# A helical minibinder on the strand surface of curlin

The binder covers a face of curlin from Microbulbifer sp. GL-2 that is built mostly of strands. Small and hydrophobic side chains fill its middle, and loops with several acidic residues line one edge. The 71-residue minibinder lays its second and third helices across it.

Target sequence: MQVLADSNTSVMEQSGIGHISMADQSYPSTSGNTIFQTQNGTNNFSGATQLNNTQKSVINHIQIGNRNTSVSLEQENSNTVTLTILQSGGGNLFAAIQLDSQDSAFNLLQTGSDNQSSLTHIDATSNHSVQLQQGNQNSLNATQIQGFNNSITTNQLGSNNSCTINK

Starting binder: LTAKERAQALLDEAEKELDESKPNRLEIFLKAREVKREIRKIYKEDPNDKEIAESAQRLIQIVFKQVKKAN

The predicted pose of the binder on its target:
Amino acid sequence: MQVLADSNTSVMEQSGIGHISMADQSYPSTSGNTIFQTQNGTNNFSGATQLNNTQKSVINHIQIGNRNTSVSLEQENSNTVTLTILQSGGGNLFAAIQLDSQDSAFNLLQTGSDNQSSLTHIDATSNHSVQLQQGNQNSLNATQIQGFNNSITTNQLGSNNSCTINK
Amino acid sequence: LTAKERAQALLDEAEKELDESKPNRLEIFLKAREVKREIRKIYKEDPNDKEIAESAQRLIQIVFKQVKKAN
């Protein structure tokens, strides 16, 4: 007996010119999920997917400014996983892959220009990350494969800073 | 074809599309989903396979390059 209804929410708000926003919450067994995509300014790109048995999970992309990109390529077969991405400025880039993950939260704030951040979580459980990039051309790459109960906080202030995290 | 061979072919195709005169962010986004599914299959066969992280990073770099060319 199926106890949960297929109840997914997708809200896209666009203000300005030339934004692109895409969301996919397709079957099978994908329910209880939320996608929020808010774009203010010009030419921002936001893509979010929650697929294949993803439940109770959140993708929140907030883009203020110009030519910012957030792509949460997939929350797939994941439960209670939250991605919150705020980009303020120009040309900031974020991309994420999340597979088979549970009870985790990732929060990123990019302020300034041309900052890059990437996230790969596979079979990651009970992980919490807060990442801040303030300035220009900062780069962060975070990978957790079979990560458990990790807490990560990263601050990049200034320009041309690079950080790689593997767990 | 194995999942590794399929992932590499998809990544090669996506990189070839970046070299064309009119990059298409939607097509790259959709191909990224296919690559991700192959990465998941590699993980299920061997969680310690280095191809998992390598393919994920290659995919992310393709997405970043496509965005930069479209701007």
């Amino acid at each position: 007996m199926q106890v949960l209804a297929d109840s997914n929410t997708s809200v896209m708000e666009q203000s300005g010119i030339g934004h692109i926003s895409m969301a996919d919450q397709s079957y099978p067994s994908t329910s209880g999920n939320t996608i929020f995509q808010t774009q203010n300014g010009t030419n921002n790109f936001s893509g979010a997917t929650q697929l294949n048995n993803t439940q109770k999970s959140v993708i929140n992309h907030i883009q203020i400014g110009n030519r910012n990109t957030s792509v949460s390529l997939e929350q797939e077969n994941s439960n209670t996983v939250t991605l919150t991405i705020l980009q303020s400025g120009g040309g900031n880039l974020f991309a994420a892959i999340q597979l088979d993950s549970q009870d985790s939260a990732f929060n990123l704030l990019q302020t300034g220009s041309d900052n890059q951040s990437s996230l790969t979580h596979i079979d990651a459980t009970s992980n919490h990350s807060v990442q801040l990039q303030q300035g220009n051309q900062n780069s962060l790459n975070a990978t957790q494969i079979q990560g458990f109960n990790n807490s990560i906080t990263t601050n990049q202030l200034g320009s041309n800073n690079s950080c790689t995290i593997n767990k | 074809l194995t999942a590794k061979e399929r992932a590499q072919a998809l990544l090669d195709e996506a990189e070839k599309e970046l070299d064309e005169s009119k990059p298409n962010r939607l097509e790259i986004f959709l191909k990224a989903r296919e690559v991700k599914r192959e990465i998941r299959k590699i993980y299920k066969e061997d969680p310690n396979d280095k191809e998992i992280a390598e393919s994920a990073q290659r995919l992310i770099q393709i997405v970043f390059k496509q965005v930069k060319k479209a701007n």

All structures and binding effects described here are computed, and however reasonable they look, none has been measured. Each mutant is built from, and compared with, the best design so far, called the current lead.

## Helix 3 over the middle of the face

The first mutant combines K50Q and A56N in the binder. K50 has no lasting target contact, and A56 only grazes target I97 and T120. Predicted binding is greatly reduced. No reliable bound arrangement emerges, and the two replacements cannot yet be told apart.

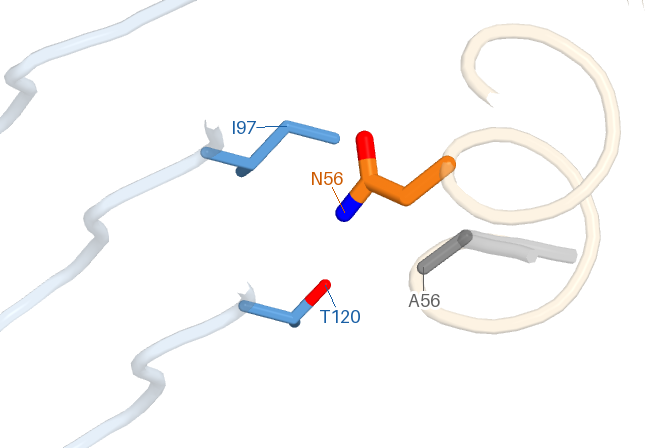
A56N near target I97 and T120, with the old side chain gray, the new one orange and target residues blue. Dashes in these pictures mark polar contacts in a single prediction; the text follows the consensus of the predictions, so the two can differ.

The next pairs A56N with K36A, removing a helix 2 lysine that lies against target E74, I97 and L99 and forms a salt bridge with E74. This is expected to hurt. The binder's placement is again uncertain, so the lysine's own worth remains unknown.

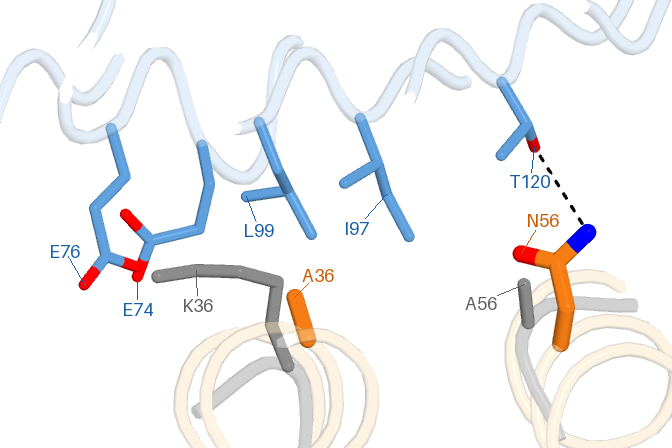
K36A and A56N with target E74, E76, I97, L99 and T120.

A56N alone changes only the alanine beside target I97 and T120. Predicted binding is sharply reduced, with no dependable pose, so this replacement could account for both earlier losses. An amide may be hard to accommodate next to isoleucine, which offers it no side-chain hydrogen bond.

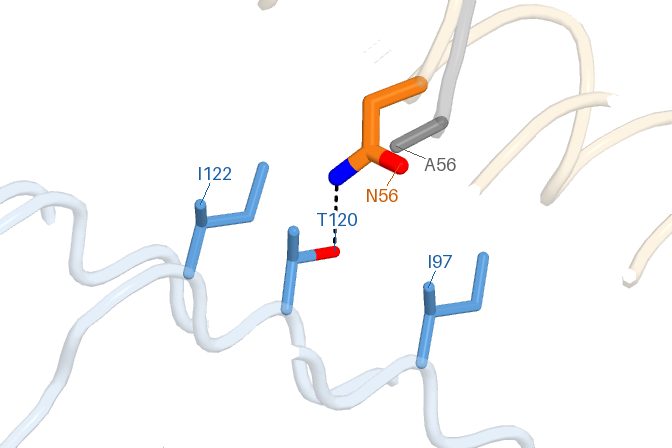
A56N with target I97, T120 and I122.

A56P puts proline in place of the same lightly touching alanine. Predicted binding is greatly improved, and this mutant becomes the current lead. P56 rests on target I97, while binder R25 gains hydrogen bonds to target T69 and the backbone of N43 and N68. Some packing on target M22, T49 and I122 is lost. The compact nonpolar ring probably suits I97, and its backbone constraint may also adjust how the helix sits.

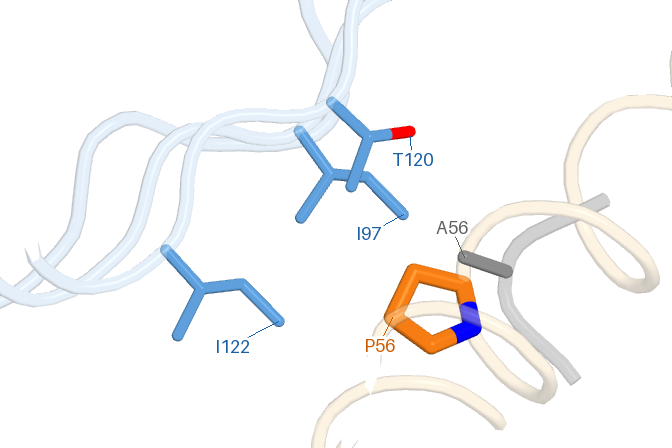
A56P with target I97, T120 and I122.

## The aromatic patch under helix 3

F64Y adds a hydroxyl to a binder ring that covers target L93, F94, A95 and Q116 through S118. The replacement is expected to hurt. Y64 hydrogen bonds to the backbone of target A95, S117 and S118 but no longer packs against F94 or S117. The new bonds may not repay the cost of stripping water from the hydroxyl.

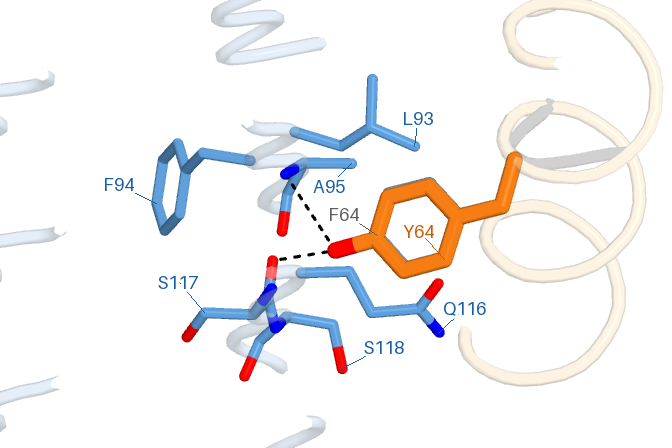
F64Y with target L93, F94, A95 and Q116 through S118.

F64Y then appears with N71T, which replaces the binder's terminal asparagine, a hydrogen bond partner of the target R67 backbone. Here too, predicted binding is reduced. T71 finds no stable partner, and Y64 keeps backbone bonds to target S117 and S118 while covering less of the patch. The tyrosine alone could explain the loss.

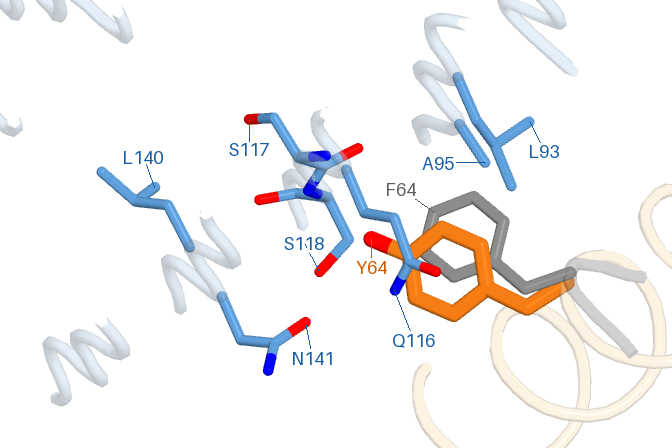
F64Y with target L93, A95, Q116 through S118, L140 and N141.

## The polar rim and the acidic loops

Q57N shortens a binder side chain that hydrogen bonds to target T143. Predicted binding is essentially unchanged. N57 reaches both T120 and T143 of the target, while binder P56 slips off I97. Either amide seems adequate beside these threonines.

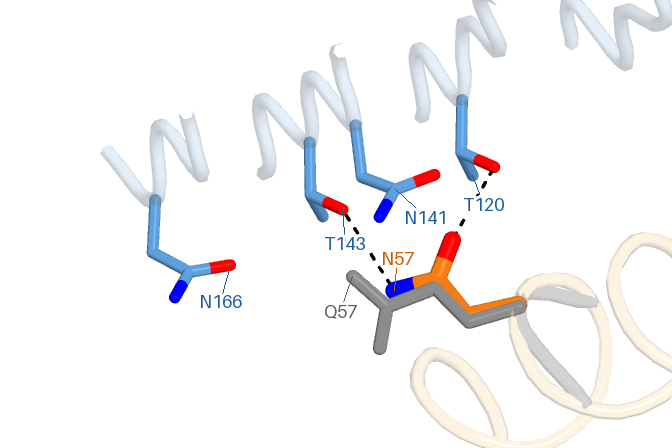
Q57N with target T120, N141, T143 and N166.

R40V and P56H come together. Binder R40 lies against target E76 and L99 and forms salt bridges with E76 and D100, while P56 sits on target I97. The pair is expected to hurt badly, and no trustworthy complex results. Histidine may repeat the difficulty of asparagine at position 56, but this mutant does not isolate it.

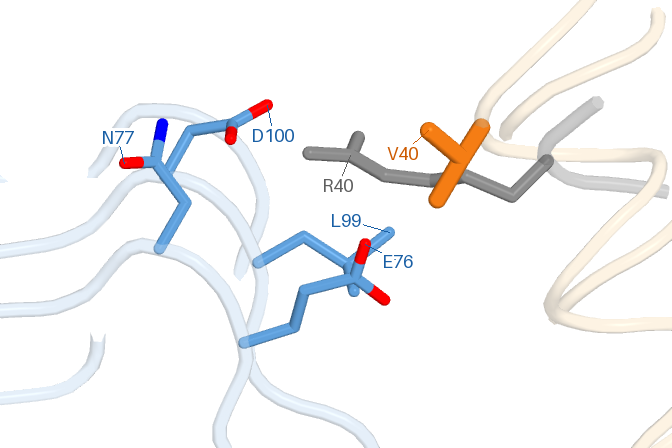
R40V, laid onto the earlier design's pose, with target E76, N77, L99 and D100.

Q61T alters a binder glutamine that just brushes target S118. It leaves predicted binding about the same. T61 makes no persistent contact, suggesting that little rests on this position.

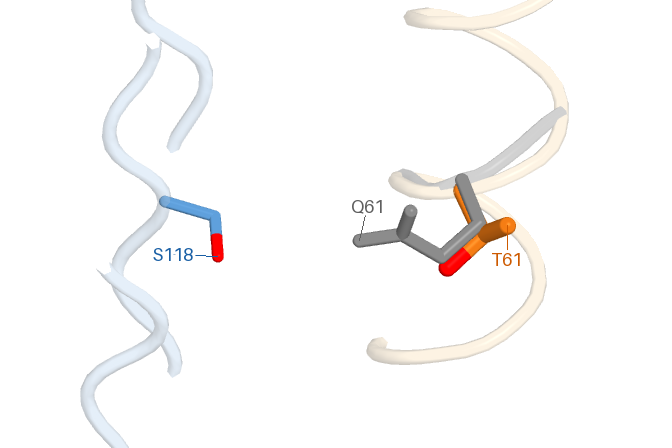
Q61T beside target S118.

With I52Q, a binder isoleucine at the fringe of target I122 becomes polar. Predicted binding again holds level. Q52 only skims target I122 and I145, so the site is probably too exposed for hydrophobicity to matter much.

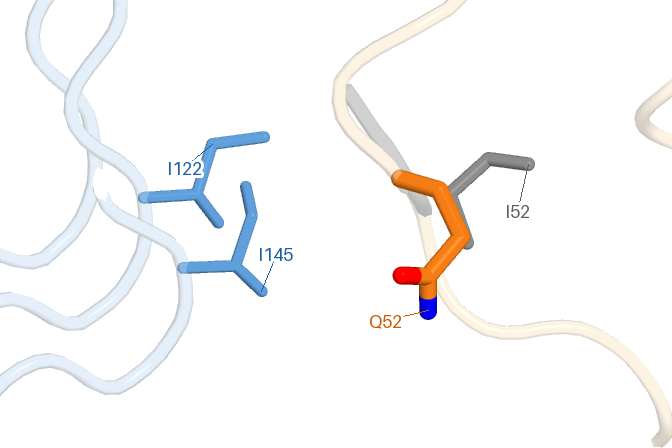
I52Q with target I122 and I145.

## The hydrophobic center and its flanks

A32N and I60M change both contacting helices. Binder A32 sits on target L73, and I60 on target A95, A96, I97 and S118. Predicted binding is strongly reduced. N32 trades its L73 contact for a hydrogen bond to target S72, and M60 touches L119 in place of S118. Binder R25 also loses its bond to the target N68 backbone. Longer side chains may disturb a close fit, though either replacement could be responsible.

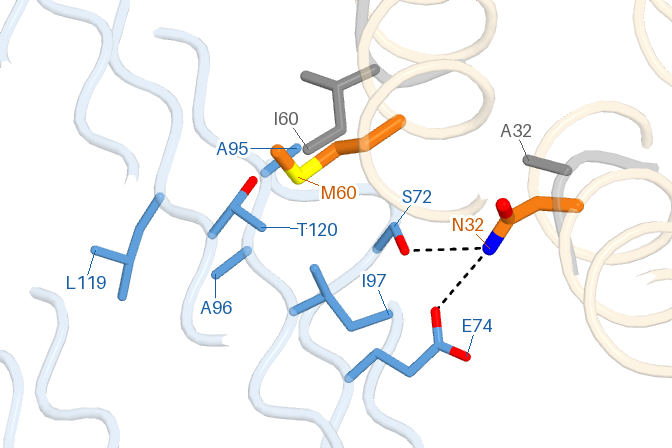
I60M and A32N with target S72, E74, A95, A96, I97, L119 and T120.

Another mutant joins A53V, at a binder alanine touching target I145, with F64N, at the ring spanning target L93 through A95 and Q116 through S118. Together they are expected to hurt considerably. The pose is unresolved. Losing the broad aromatic surface is a plausible cause, although valine may contribute.

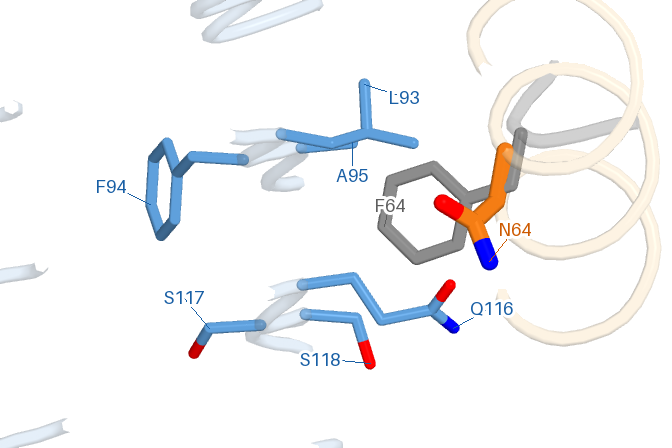
F64N, laid onto the earlier design's pose, with target L93 through A95 and Q116 through S118.

## Charged and aromatic contacts at the edges

R40D reverses the charge of the binder arginine that pairs with target E76 and D100. Predicted binding is about unchanged. D40 sits near the like charges of target E74 and E76, and binder P56 loses contact with I97. The contacts do not explain this tolerance, but the arginine's salt bridges appear to bring little net benefit.

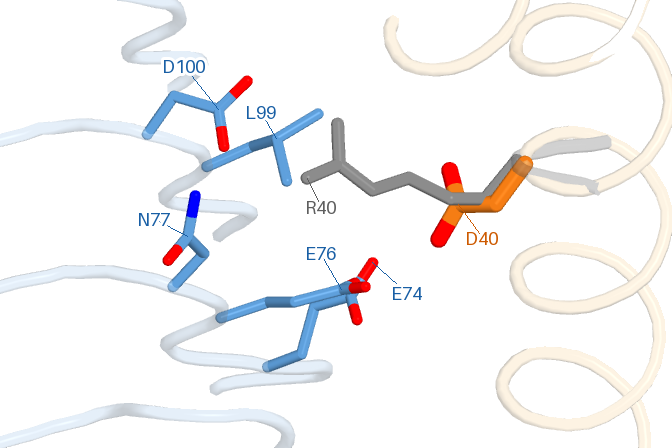
R40D with target E74, E76, N77, L99 and D100.

R25Y replaces a binder arginine that lies on target F45 and T69 and hydrogen bonds to T69 and the backbone of N43 and N68. A large reduction in predicted binding follows. Y25 keeps only the F45 contact, and binder L26 and L30 lose their packing on target F45 and M22, respectively. A rigid ring probably cannot match arginine's reach and its several hydrogen bond donors.

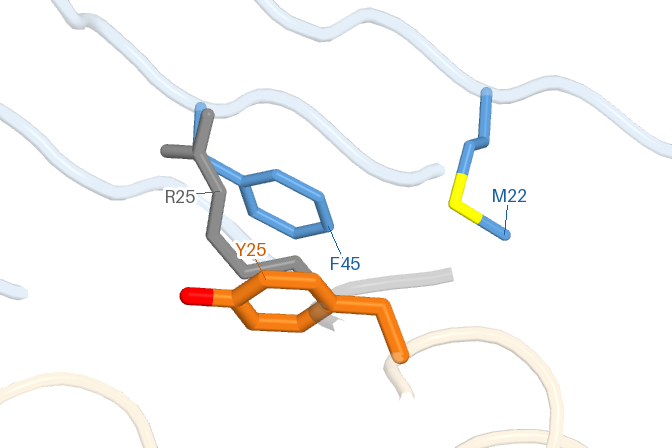
R25Y with target M22 and F45, the old binder laid onto the new pose.

Q57R and F64G remove the binder amide bonded to target T143 and the ring covering the patch around target L93. Predicted binding is severely reduced, and the binder has no well-defined position. Glycine would leave the patch bare and could weaken the helix, but the arginine's share is unknown.

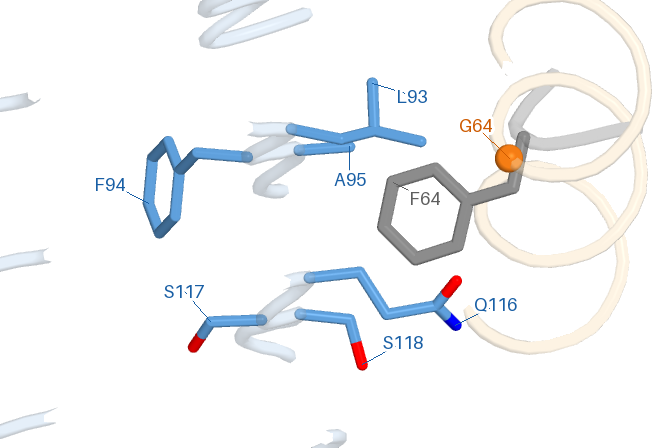
F64G, laid onto the earlier design's pose, with target L93 through A95 and Q116 through S118.

R40V is next combined with I52Q, giving up the binder's salt bridges from R40 to target E76 and D100 and the faint contact of I52 with target I122. This is expected to help, and the mutant becomes the current lead. V40 packs against target L99, while Q52 has no regular partner. Binder R33 gains a salt bridge to target E74, and binder K36 and Y43 gain packing on target L73 and I122, respectively.

Since I52Q alone is neutral, valine's nonpolar fit with L99 is the likelier source of the gain, though R40V is never tested singly. The result also points to histidine as the problem in the R40V and P56H mutant.

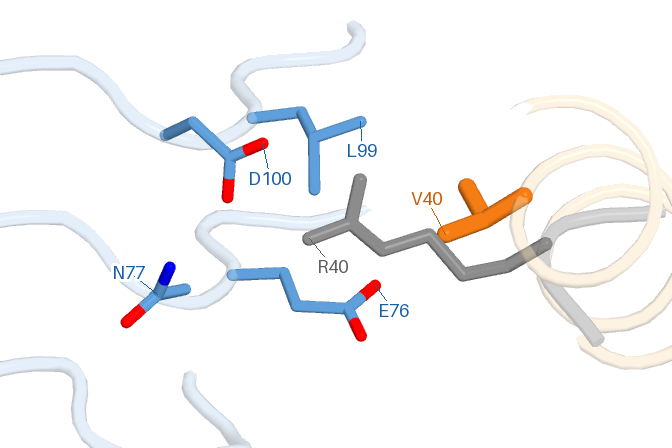
R40V with target E76, N77, L99 and D100.

## The whole interface

The best design carries A56P, R40V and I52Q. Its predicted binding is greatly improved over the start, and its interface is modelled with confidence.

Final binder: LTAKERAQALLDEAEKELDESKPNRLEIFLKAREVKREIVKIYKEDPNDKEQAESPQRLIQIVFKQVKKAN

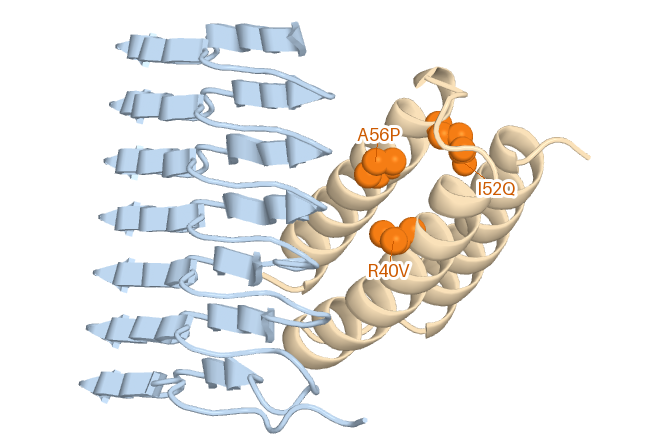
The final complex, with the target pale blue, the binder pale orange and side chains that differ from the start as orange spheres.

The predictions favor close nonpolar packing across the middle of this target. Binder position 56, near target I97 and T120, does best with proline, while asparagine and probably histidine are to be avoided. Position 64 prefers phenylalanine over the patch around target L93, even when tyrosine offers extra hydrogen bonds. Binder A32 and I60 are best retained, although they are only changed together. Binder F29 covers target M22, F45, V71 and L73, but its importance is untested.

At the edges, the predictions favor arginine at binder position 25, bonding to target T69 and nearby loop backbone, and apparently valine at position 40, against target L99. Binder R33, K36, R37 and K44 meet the target's acidic residues in the final model, yet position 40 shows that a salt bridge can be dispensable. Positions 52, 57 and 61 tolerate the polar replacements tried singly there.